# Antibody substitutions against the ribosomal protein bS18

The binder covers a patch of bacterial bS18, the small ribosomal subunit protein, where two helices meet several loops. The patch mixes greasy and aromatic residues with charged ones: lysines are plentiful, and a few acids sit among them. The binder is an antibody Fv with a heavy and a light chain, each numbered sequentially from its first residue.

Target bS18: MLQTKKKIKKVCPIEEAGITYIDYKDTAFLKQYLTKFNRIVPRKYSGTSLRNQKKLARAIKRARYMALLPYIIDPRMYTETASPVEDAAPVKKPEIDPEGVSV

Starting antibody, heavy then light: VH: EVQLVESGGGLVQPDGSLRLSCAVSGYSITSTASWNWIRQTPGKGLEWVASVLANGKTKYNPSVKGRITISRDGSKNTFYLQMNSLRAEDTAVYYCAKRPYGPFHIYIDVWGQGTLVTVSS VL: DIQLTQSPSSLSASVGDRVTITCRASKSLSDDGGGRFNWYQQKPGRAPKLLIYAASTLQSGVPSRFSGSGSGTDFTLTISSLQPEDFATYYCQQNERGTVTFGQGTKVEIK

Predicted structure:
């Protein structure tokens, strides 16, 4: 038996924190789930459960509509004035594809 | 900016009770963060005591089970630590602390200044 | 229950020295890449201050002389060239499943 590698599954940070409602007005929280180009971080990188990913996407879309969060930045058109998005969240995983997921 | 200010510390007799308060400014206590009490002694260093989550769910260090209650009051933007049946080992500086929620941000980002609780006969 | 054991408990060093502090977890964290592992600095009379999160990522405003590394159960904080303001106590911390555990601390003193 050369190798039986124990897989350690990522824990959904939203479930671990006990959040069941995701408030679209809580932009500081929502920004942590956006990439550098303001795309929603895919669940395989964040560990967010499918249920919570849907809630998160809904909240982010609503925040964008209410002008509380920026829309996606096209990397080919990127400028320093594209968004007031500070560092929404550090991303430890590889950079998200420019096309991202904006569901 | 977010600020956390503890109050309610002081001298208390063994088996007594004390309620600590943490007033939060710059952030809604009912928003997406967890609110924590962490205590510190010279001998044990930093020790997590209790947390209350955005949904109101509470968690406790097993070492304090049954004696300590964390709670919050959204209308006052304040959370509390009720300590009962106090023992000498509960003597510590008590910090309130904020933990944000993020896929990669599992840490405490804001601490209060601390309030001293002394349990002595 | 995850215990964190720091080594050493204290050290004396001179300005300019390279300092290394280790922290060992009693079990592997659920994110083996250290996503739930952090380092804090505390000066006397002050609350702790976050230095490094996710094992190796520097918090905003933290000097680049600080670095973190490690995975699994073994983690390291390094100060590449110790400065006078770095004399403090350093704590490792983990946040597995909402349970917070700190190491016992490492006091860095001026020689």
């Amino acid at each position: 038996m050369l190798q039986t590698k124990k897989k350690i599954k990522k824990v959904c940070p939203i479930e671990e924190a006990g959040i069941t409602y995701i408030d679209y007005k809580d932009t500081a929280f929502l920004k942590q789930y956006l990439t550098k180009f303001n795309r929603i971080v895919p669940r395989k990188y964040s560990g967010t459960s499918l249920r919570n990913q849907k809630k998160l996407a809904r909240a982010i879309k609503r925040a964008r509509y209410m002008a509380l969060l920026p829309y996606i930045i096209d990397p080919r058109m990127y400028t320093e004035t594209a968004s007031p998005v500070e560092d929404a969240a550090p991303v430890k995983k590889p950079e998200i594809d420019p096309e991202g997921v904006s569901v | 900016e977010v600020q956390l200010v503890e109050s309610g510390g002081g001298l208390v007799q063994p088996d007594g009770s004390l309620r600590l308060s943490c007033a939060v400014s710059g952030y809604s206590i009912t928003s997406t963060a967890s609110w924590n009490w962490i205590r510190q002694t010279p001998g044990k260093g930093l020790e997590w005591v209790a947390s209350v989550l955005a949904n109101g769910k509470t968690k406790y260090n097993p070492s304090v089970k049954g004696r300590i209650t964390i709670s919050r009051d959204g209308s006052k933007n304040t959370f509390y630590l009720q300590m009962n049946s106090l023992r000498a080992e509960d003597t510590a500086v008590y910090y309130c602390a904020k933990r944000p929620y993020g896929p990669f941000h599992i840490y405490i980002d804001v601490w209060g200044q601390g309030t001293l609780v002394t349990v002595s006969s | 229950d995850i215990q964190l054991t720091q080594s050493p408990s204290s050290l004396s060093a001179s300005v300019g020295d390279r300092v290394t502090i280790t922290c060992r977890a009693s079990k592997s964290l659920s994110d083996d890449g250290g996503g739930r592992f952090n380092w804090y600095q505390q000066k006397p009379g002050r609350a702790p201050k976050l230095l490094i999160y996710a094992a190796s990522t520097l918090q905003s405003g933290v000097p680049s002389r600080f670095s973190g590394s490690g995975s699994g159960t073994d983690f390291t904080l390094t100060i590449s060239s110790l400065q006078p303001e770095d004399f403090a106590t350093y704590y490792c911390q983990q946040n597995e499943r909402g349970t917070v555990t700190f190491g016992q601390g490492t006091k860095v003193e001026i020689k």

Every structure and outcome here is computed, not measured, so whether any design really binds is unknown.

In the starting model, the heavy chain does most of the work. In CDR-H1, T32 meets target I19, F29 and D26. In CDR-H2, L53 and N55 meet A17 and G18. CDR-H3 spans A17, Q32, Y33, V41, Y45 and S46. The light chain holds E16 through R36 and G98. This design is the first parent.

## Heavy T32->D with heavy F104->H

T32 (CDR-H1) rests against target I19 and F29 and hydrogen-bonds to D26 through both backbone and side chain. F104 (CDR-H3) lies against V41, Y45 and S46. The variant is less likely to bind, by the model, and the parent stays. The new side chains have no dependable placement, so their contacts cannot be read. One likely factor is that D32 brings a negative charge up to D26, which is also negative.

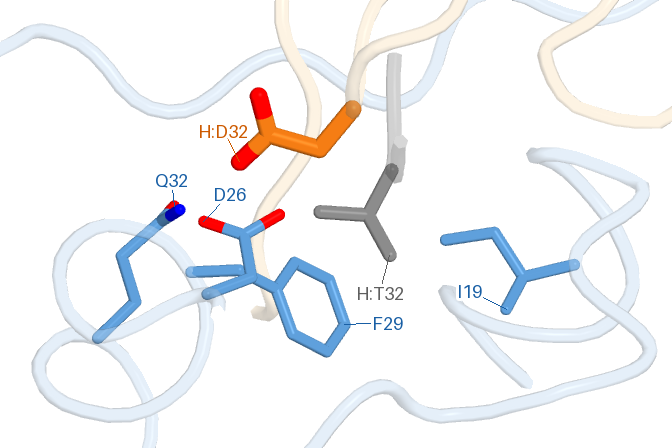
Close-up of heavy T32->D near target I19, D26, F29 and Q32, with the old side chain gray, the new one orange and the target blue. The close-ups each come from a single predicted structure, whose polar contacts are dashed; the text follows the consensus of the predictions, so the two can differ.

## Light S30->N with light D32->I

Both residues sit in CDR-L1, and each makes only slight contact with target I8. The calculation disfavors this variant, and the parent is kept. Again the model gives no trustworthy position for the new residues, and the old contacts are too slight to explain the result. Losing D32's negative charge near a lysine-rich stretch may contribute.

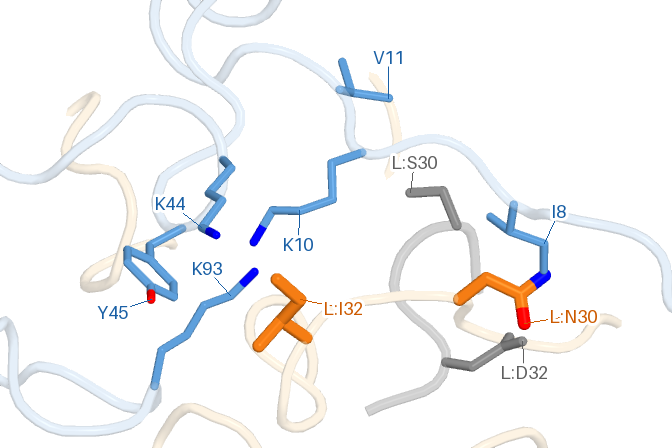
Close-up of light S30->N and D32->I, laid onto the earlier design's pose, near target I8, K10, V11, K44, Y45 and K93.

## Heavy P103->G with heavy F104->Y

These CDR-H3 neighbors share a pocket: P103 touches target Q32, Y33 and S46, while F104 touches V41, Y45 and S46. With both replaced, the modelled interface deteriorates and the parent remains. No reliable new contacts emerge. Glycine has no side chain to fill the space proline occupied, which is a plausible part of the loss, though F104->Y is not tested alone.

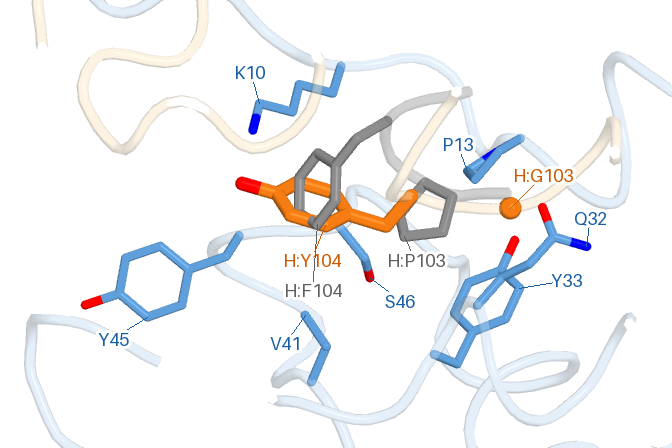
Close-up of heavy P103->G and F104->Y near target K10, P13, Q32, Y33, V41, Y45 and S46.

## Heavy N55->D with light G98->N

N55 (CDR-H2) lies against target G18, and its side chain hydrogen-bonds to that residue's backbone. G98 (CDR-L3) makes a backbone hydrogen bond to E16. This variant is far more likely to bind, by the model, and becomes the parent with both substitutions. D55 stays against G18 without the side-chain bond. N98 keeps the backbone bond to E16 and adds one from its side chain to E16's backbone. That extra bond may help, but the pair cannot be separated.

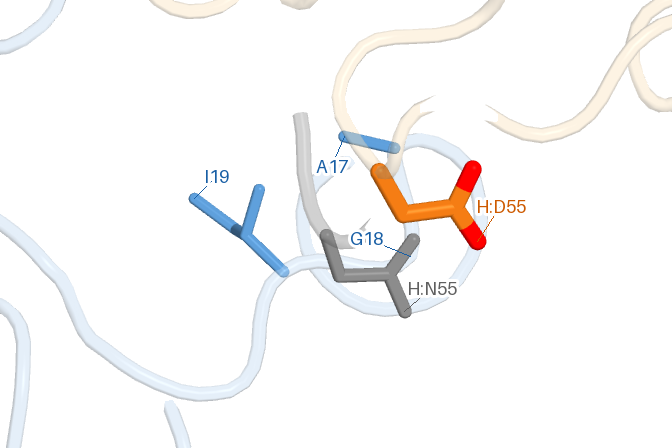
Close-up of heavy N55->D near target A17, G18 and I19.

## Heavy S31->G with heavy Y101->F

S31 (CDR-H1) hydrogen-bonds to target D26. Y101 (CDR-H3) lies against E16 and A17, and its backbone bonds to Y33. The calculation strongly disfavors the variant, so the parent stays. G31 has no lasting contact, probably because it lacks a side chain to reach D26. F101 keeps A17 but loses E16, and its backbone bonds to Q32 instead. The binder also moves, costing T32 its contact with I19 and its backbone bond to D26.

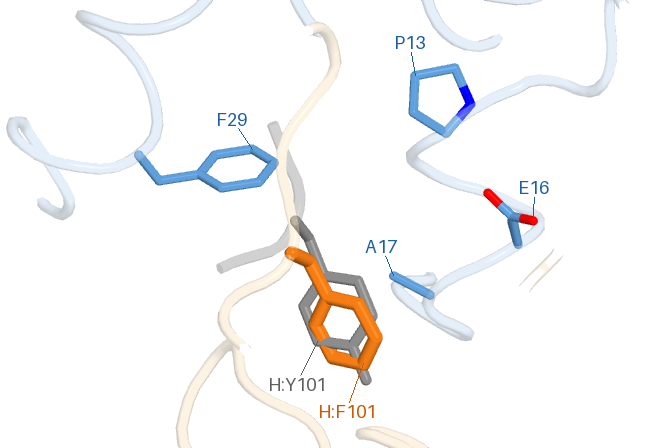
Close-up of heavy Y101->F near target P13, E16, A17 and F29.

## Heavy Y27->V with heavy P103->L

Y27 (CDR-H1) touches target A28, and P103 still lies against Q32, Y33 and S46. The modelled interface deteriorates greatly, and the parent is retained. L103 preserves all three contacts and gains a backbone bond to Q32, so local contacts do not condemn it. V27 loses A28, perhaps because it is smaller than tyrosine. The binder settles differently, and S31 and T32 lose their bonds to D26.

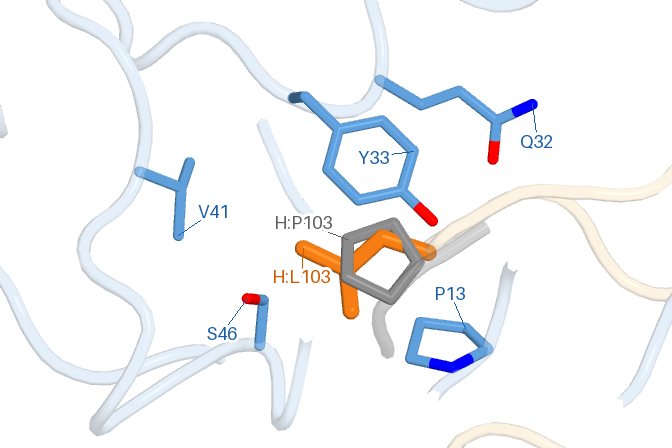
Close-up of heavy P103->L near target P13, Q32, Y33, V41 and S46.

## Heavy T32->I with heavy P103->T

T32 again offers contact with target I19 and F29 plus two kinds of hydrogen bond to D26; P103 covers Q32, Y33 and S46. The variant is much less likely to bind, by the model, and the parent stands. The new arrangement is too uncertain to describe. Isoleucine can still be greasy toward I19 and F29, but its side chain cannot hydrogen-bond to D26, a likely cost.

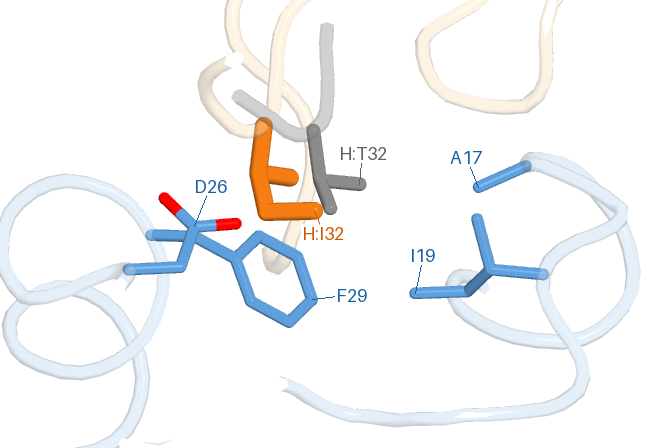
Close-up of heavy T32->I, laid onto the earlier design's pose, near target A17, I19, D26 and F29.

## Heavy D55->Y with heavy P100->Y

D55 lies against target G18, while P100 (CDR-H3) only grazes Q32. The variant is heavily disfavored by the calculation, and the parent carries on. Yet both tyrosines find partners: Y55 touches I19 and hydrogen-bonds to the backbone of Y21, and Y100 contacts and hydrogen-bonds to Q32. The whole binder shifts, however, and CDR-H1 loses contacts with A28 and D26. Two bulky side chains may simply force that move.

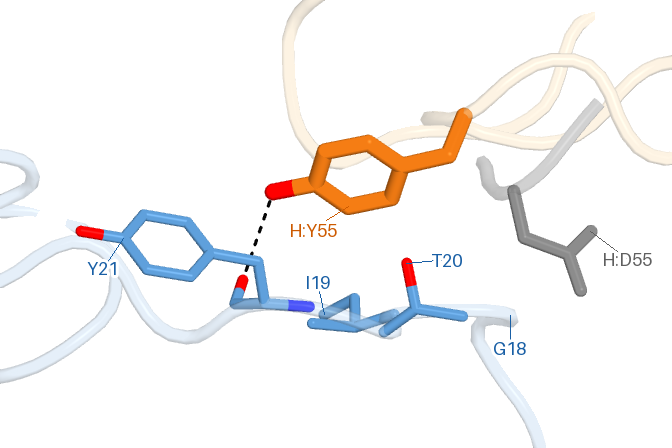
Close-up of heavy D55->Y, with the old binder laid onto the new pose, near target G18, I19, T20 and Y21.

## Heavy P100->L with heavy Y101->G

P100 grazes target Q32; Y101 rests on E16 and A17 and bonds to Y33 through its backbone. With these substitutions the modelled interface becomes far worse, and the parent is unchanged. L100 still only grazes Q32. G101 loses all of the tyrosine's main contacts, as expected when an aromatic side chain is removed. The binder also shifts, with Y27 turning from A28 to D26 and T32 losing its backbone bond there.

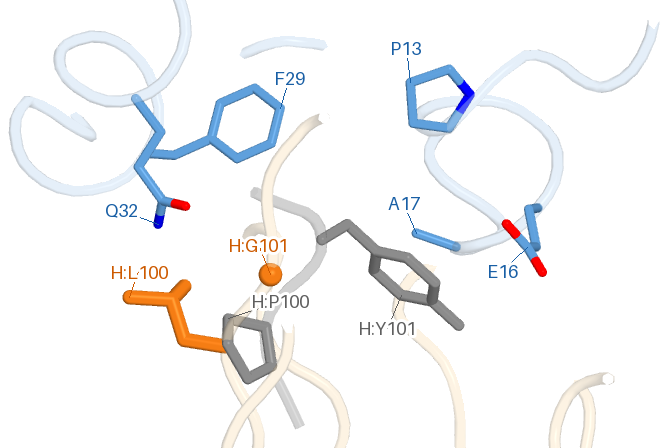
Close-up of heavy P100->L and Y101->G near target P13, E16, A17, F29 and Q32.

## Heavy T32->V with heavy P103->Y

T32 meets target I19, F29 and D26, and P103 meets Q32, Y33 and S46, as before. By the model, the variant is far less likely to bind; the parent stays. No placement is firm enough to reveal new contacts. Valine is close to threonine in size but has no hydroxyl for D26, so lost polarity is a reasonable suspect, with P103->Y a possible contributor.

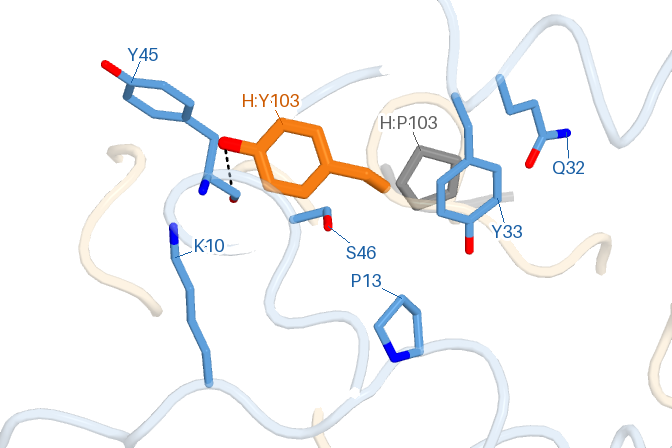
Close-up of heavy P103->Y near target K10, P13, Q32, Y33, Y45 and S46.

## Heavy Y101->F with light S30->I

Y101 holds target E16 and A17 and makes its backbone bond to Y33; light S30 lightly touches K9. The calculation comes out strongly against the variant, leaving the parent in place. F101 touches A17 and F29 but not E16, and its backbone bonds to Q32. I30 gains contact with V11. Elsewhere, heavy R99 loses a salt bridge with E16. The missing tyrosine hydroxyl may matter beside charged E16.

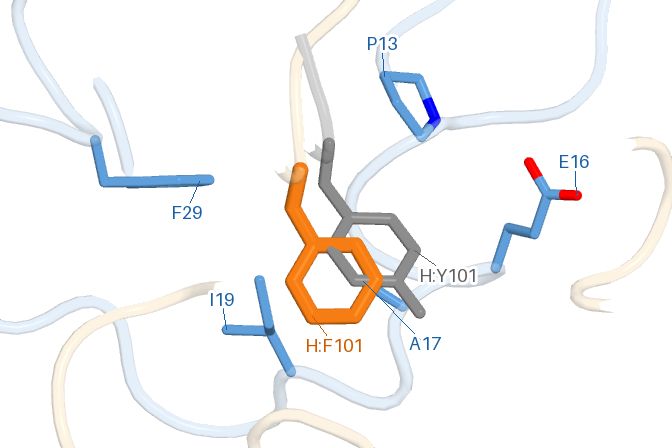
Close-up of heavy Y101->F near target P13, E16, A17, I19 and F29.

## Heavy P100->I with heavy F104->D

P100 grazes target Q32, and F104 now lies against V41 and Y45. The modelled interface improves, and both substitutions pass into the new parent. I100 touches Q32 no more than proline did. D104 hydrogen-bonds to Y45 and also touches P90, so a small polar side chain seems to suit this spot. The binder shifts too: Y27 now bonds to D26, and A54 pairs with A17 backbone to backbone, though T32 loses its backbone bond to D26.

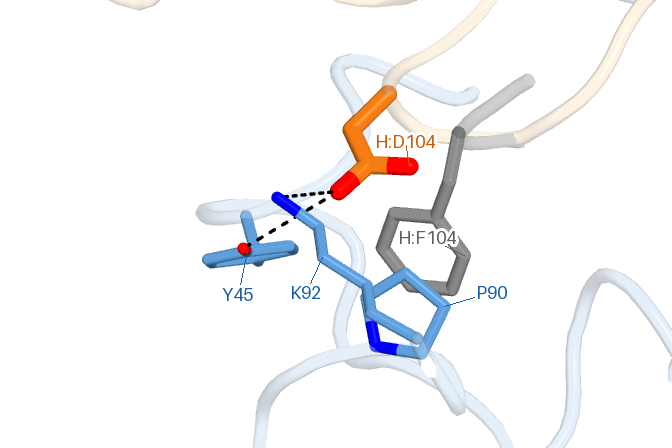
Close-up of heavy F104->D, with the old binder laid onto the new pose, near target Y45, P90 and K92.

## Heavy Y101->L with light L29->F

Y101 keeps its contacts with target E16 and A17 and its backbone bond to Y33. Light L29 (CDR-L1) grazes I8. The variant is much less likely to bind, by the model, and is not carried forward. L101 retains only A17, and light F29 finds no stable partner. D104 gains a salt bridge with K10, but light R36 loses its bond to the backbone of V11. Leucine lacks both tyrosine's ring and its hydroxyl, a probable handicap here.

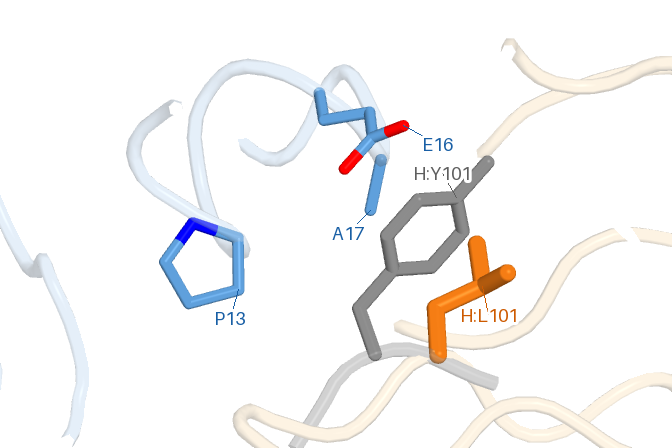
Close-up of heavy Y101->L near target P13, E16 and A17.

## Heavy D55->N with heavy D104->F

D55 pairs with target G18 backbone to backbone and lies against it; D104 bonds to Y45 and touches P90. The calculation sees practically no difference, so the parent stays. N55 reproduces D55's contacts. F104 trades the hydrogen bond and P90 for contact with V41 and Y45, suggesting that greasy contact can roughly replace the polar one.

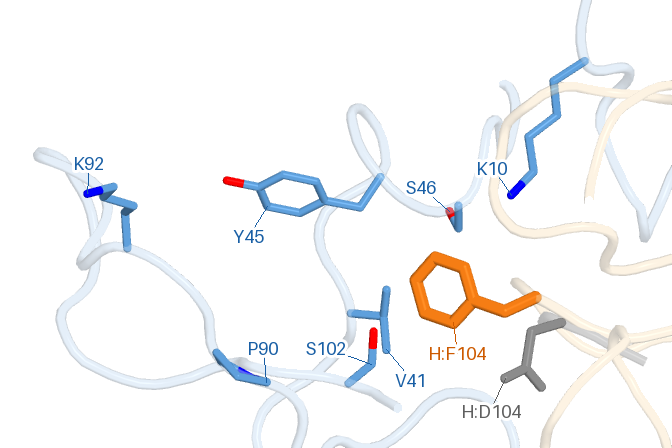
Close-up of heavy D104->F near target K10, V41, Y45, S46, P90, K92 and S102.

## Heavy S31->R with heavy T32->S

S31 hydrogen-bonds to target D26; T32 touches I19 and F29 and also bonds to D26. The variant is favored by the calculation and becomes the parent, carrying both substitutions. R31 forms a salt bridge with D23 and lies against D26, a sensible match of opposite charges. S32 keeps I19 and F29 and bonds to D26 through its backbone.

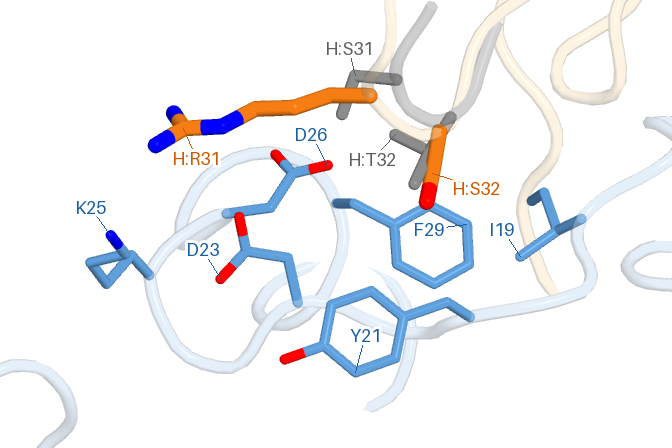
Close-up of heavy S31->R and T32->S near target I19, Y21, D23, K25, D26 and F29.

## Heavy I100->D with heavy I106->M

Both residues are in CDR-H3 and make slight contact, I100 with target Q32 and I106 with E16. The modelled interface deteriorates sharply, and the parent is kept. Locally there are gains: D100 forms a salt bridge with K93, and M106 lies against P13 and E16. But R31 loses its salt bridge with D23, and D104 its bond to Y45. The new charge pair apparently does not repay those losses.

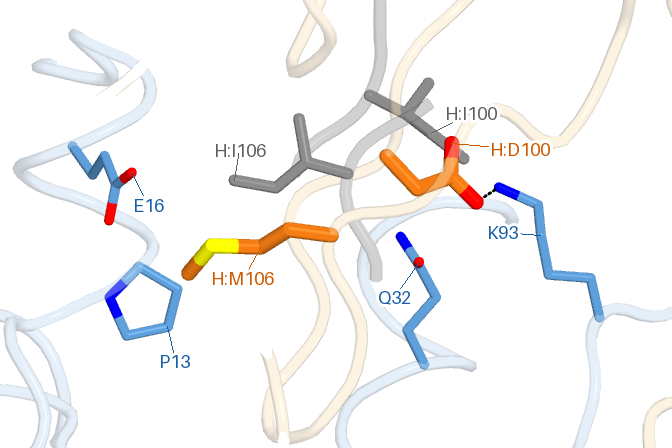
Close-up of heavy I100->D and I106->M near target P13, E16, Q32 and K93.

## Heavy L53->F with light T57->A

L53 (CDR-H2) rests on target A17, and light T57 (CDR-L2) grazes K92. The variant scarcely differs from the parent in the calculation, and the parent remains. F53 still rests on A17, so either greasy side chain seems to serve. A57 lies against K92, while D104 loses its bond to Y45.

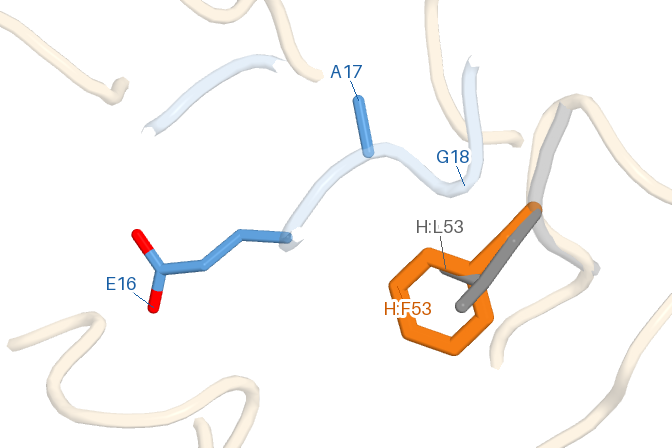
Close-up of heavy L53->F near target E16, A17 and G18.

## The best design

The last parent is the overall best, and the model predicts it is far more likely to bind than the starting antibody. It carries heavy S31->R, T32->S, N55->D, P100->I and F104->D, plus light G98->N.

Best antibody, heavy then light: VH: EVQLVESGGGLVQPDGSLRLSCAVSGYSITRSASWNWIRQTPGKGLEWVASVLADGKTKYNPSVKGRITISRDGSKNTFYLQMNSLRAEDTAVYYCAKRIYGPDHIYIDVWGQGTLVTVSS VL: DIQLTQSPSSLSASVGDRVTITCRASKSLSDDGGGRFNWYQQKPGRAPKLLIYAASTLQSGVPSRFSGSGSGTDFTLTISSLQPEDFATYYCQQNERNTVTFGQGTKVEIK

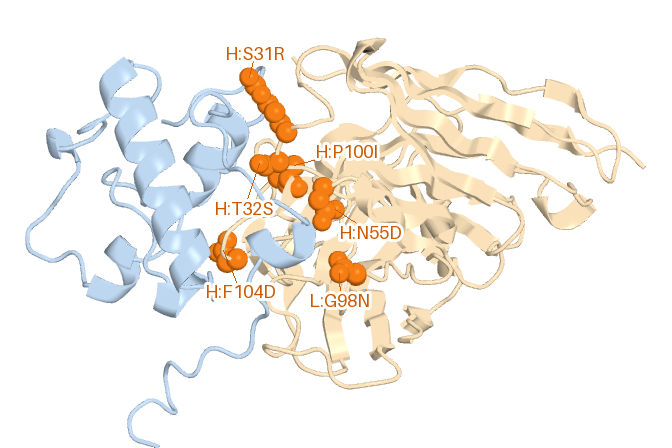
The whole final complex, with the target pale blue, the binder pale orange and the side chains that differ from the start shown as orange spheres.

## What this target wants from a binder

The predictions favor a CDR-H1 that answers the acids D23 and D26. At heavy 31, arginine fits that need. At 32, a small hydroxyl residue suits the space between I19, F29 and D26; aspartate, isoleucine and valine all fare worse, though each arrives with a second substitution.

Heavy Y101 is the clearest position to preserve. Phenylalanine (twice), glycine and leucine are all strongly disfavored, each with a different partner, and every one loses contact with E16. Proline at 103 also looks worth keeping against Q32, Y33 and S46, since glycine, leucine, threonine and tyrosine all accompany losses, but none is tested alone.

Some positions are more forgiving. Heavy 104 accepts aspartate or phenylalanine near Y45, while the histidine and tyrosine variants do worse. Heavy 53 needs a greasy side chain over A17, and leucine or phenylalanine appears to do. Heavy 55 tolerates aspartate or asparagine beside G18, whereas tyrosine there comes with a large loss. At heavy 100, isoleucine appears in a better design, but leucine, tyrosine and aspartate do not, and the slight contacts do not say why.

On the light chain, R36 pairs with E16, and asparagine at 98 adds a bond to E16's backbone. The predictions advise against judging a substitution by its local gains alone: several variants win a new contact yet lose the CDR-H1 contacts around D23 and D26.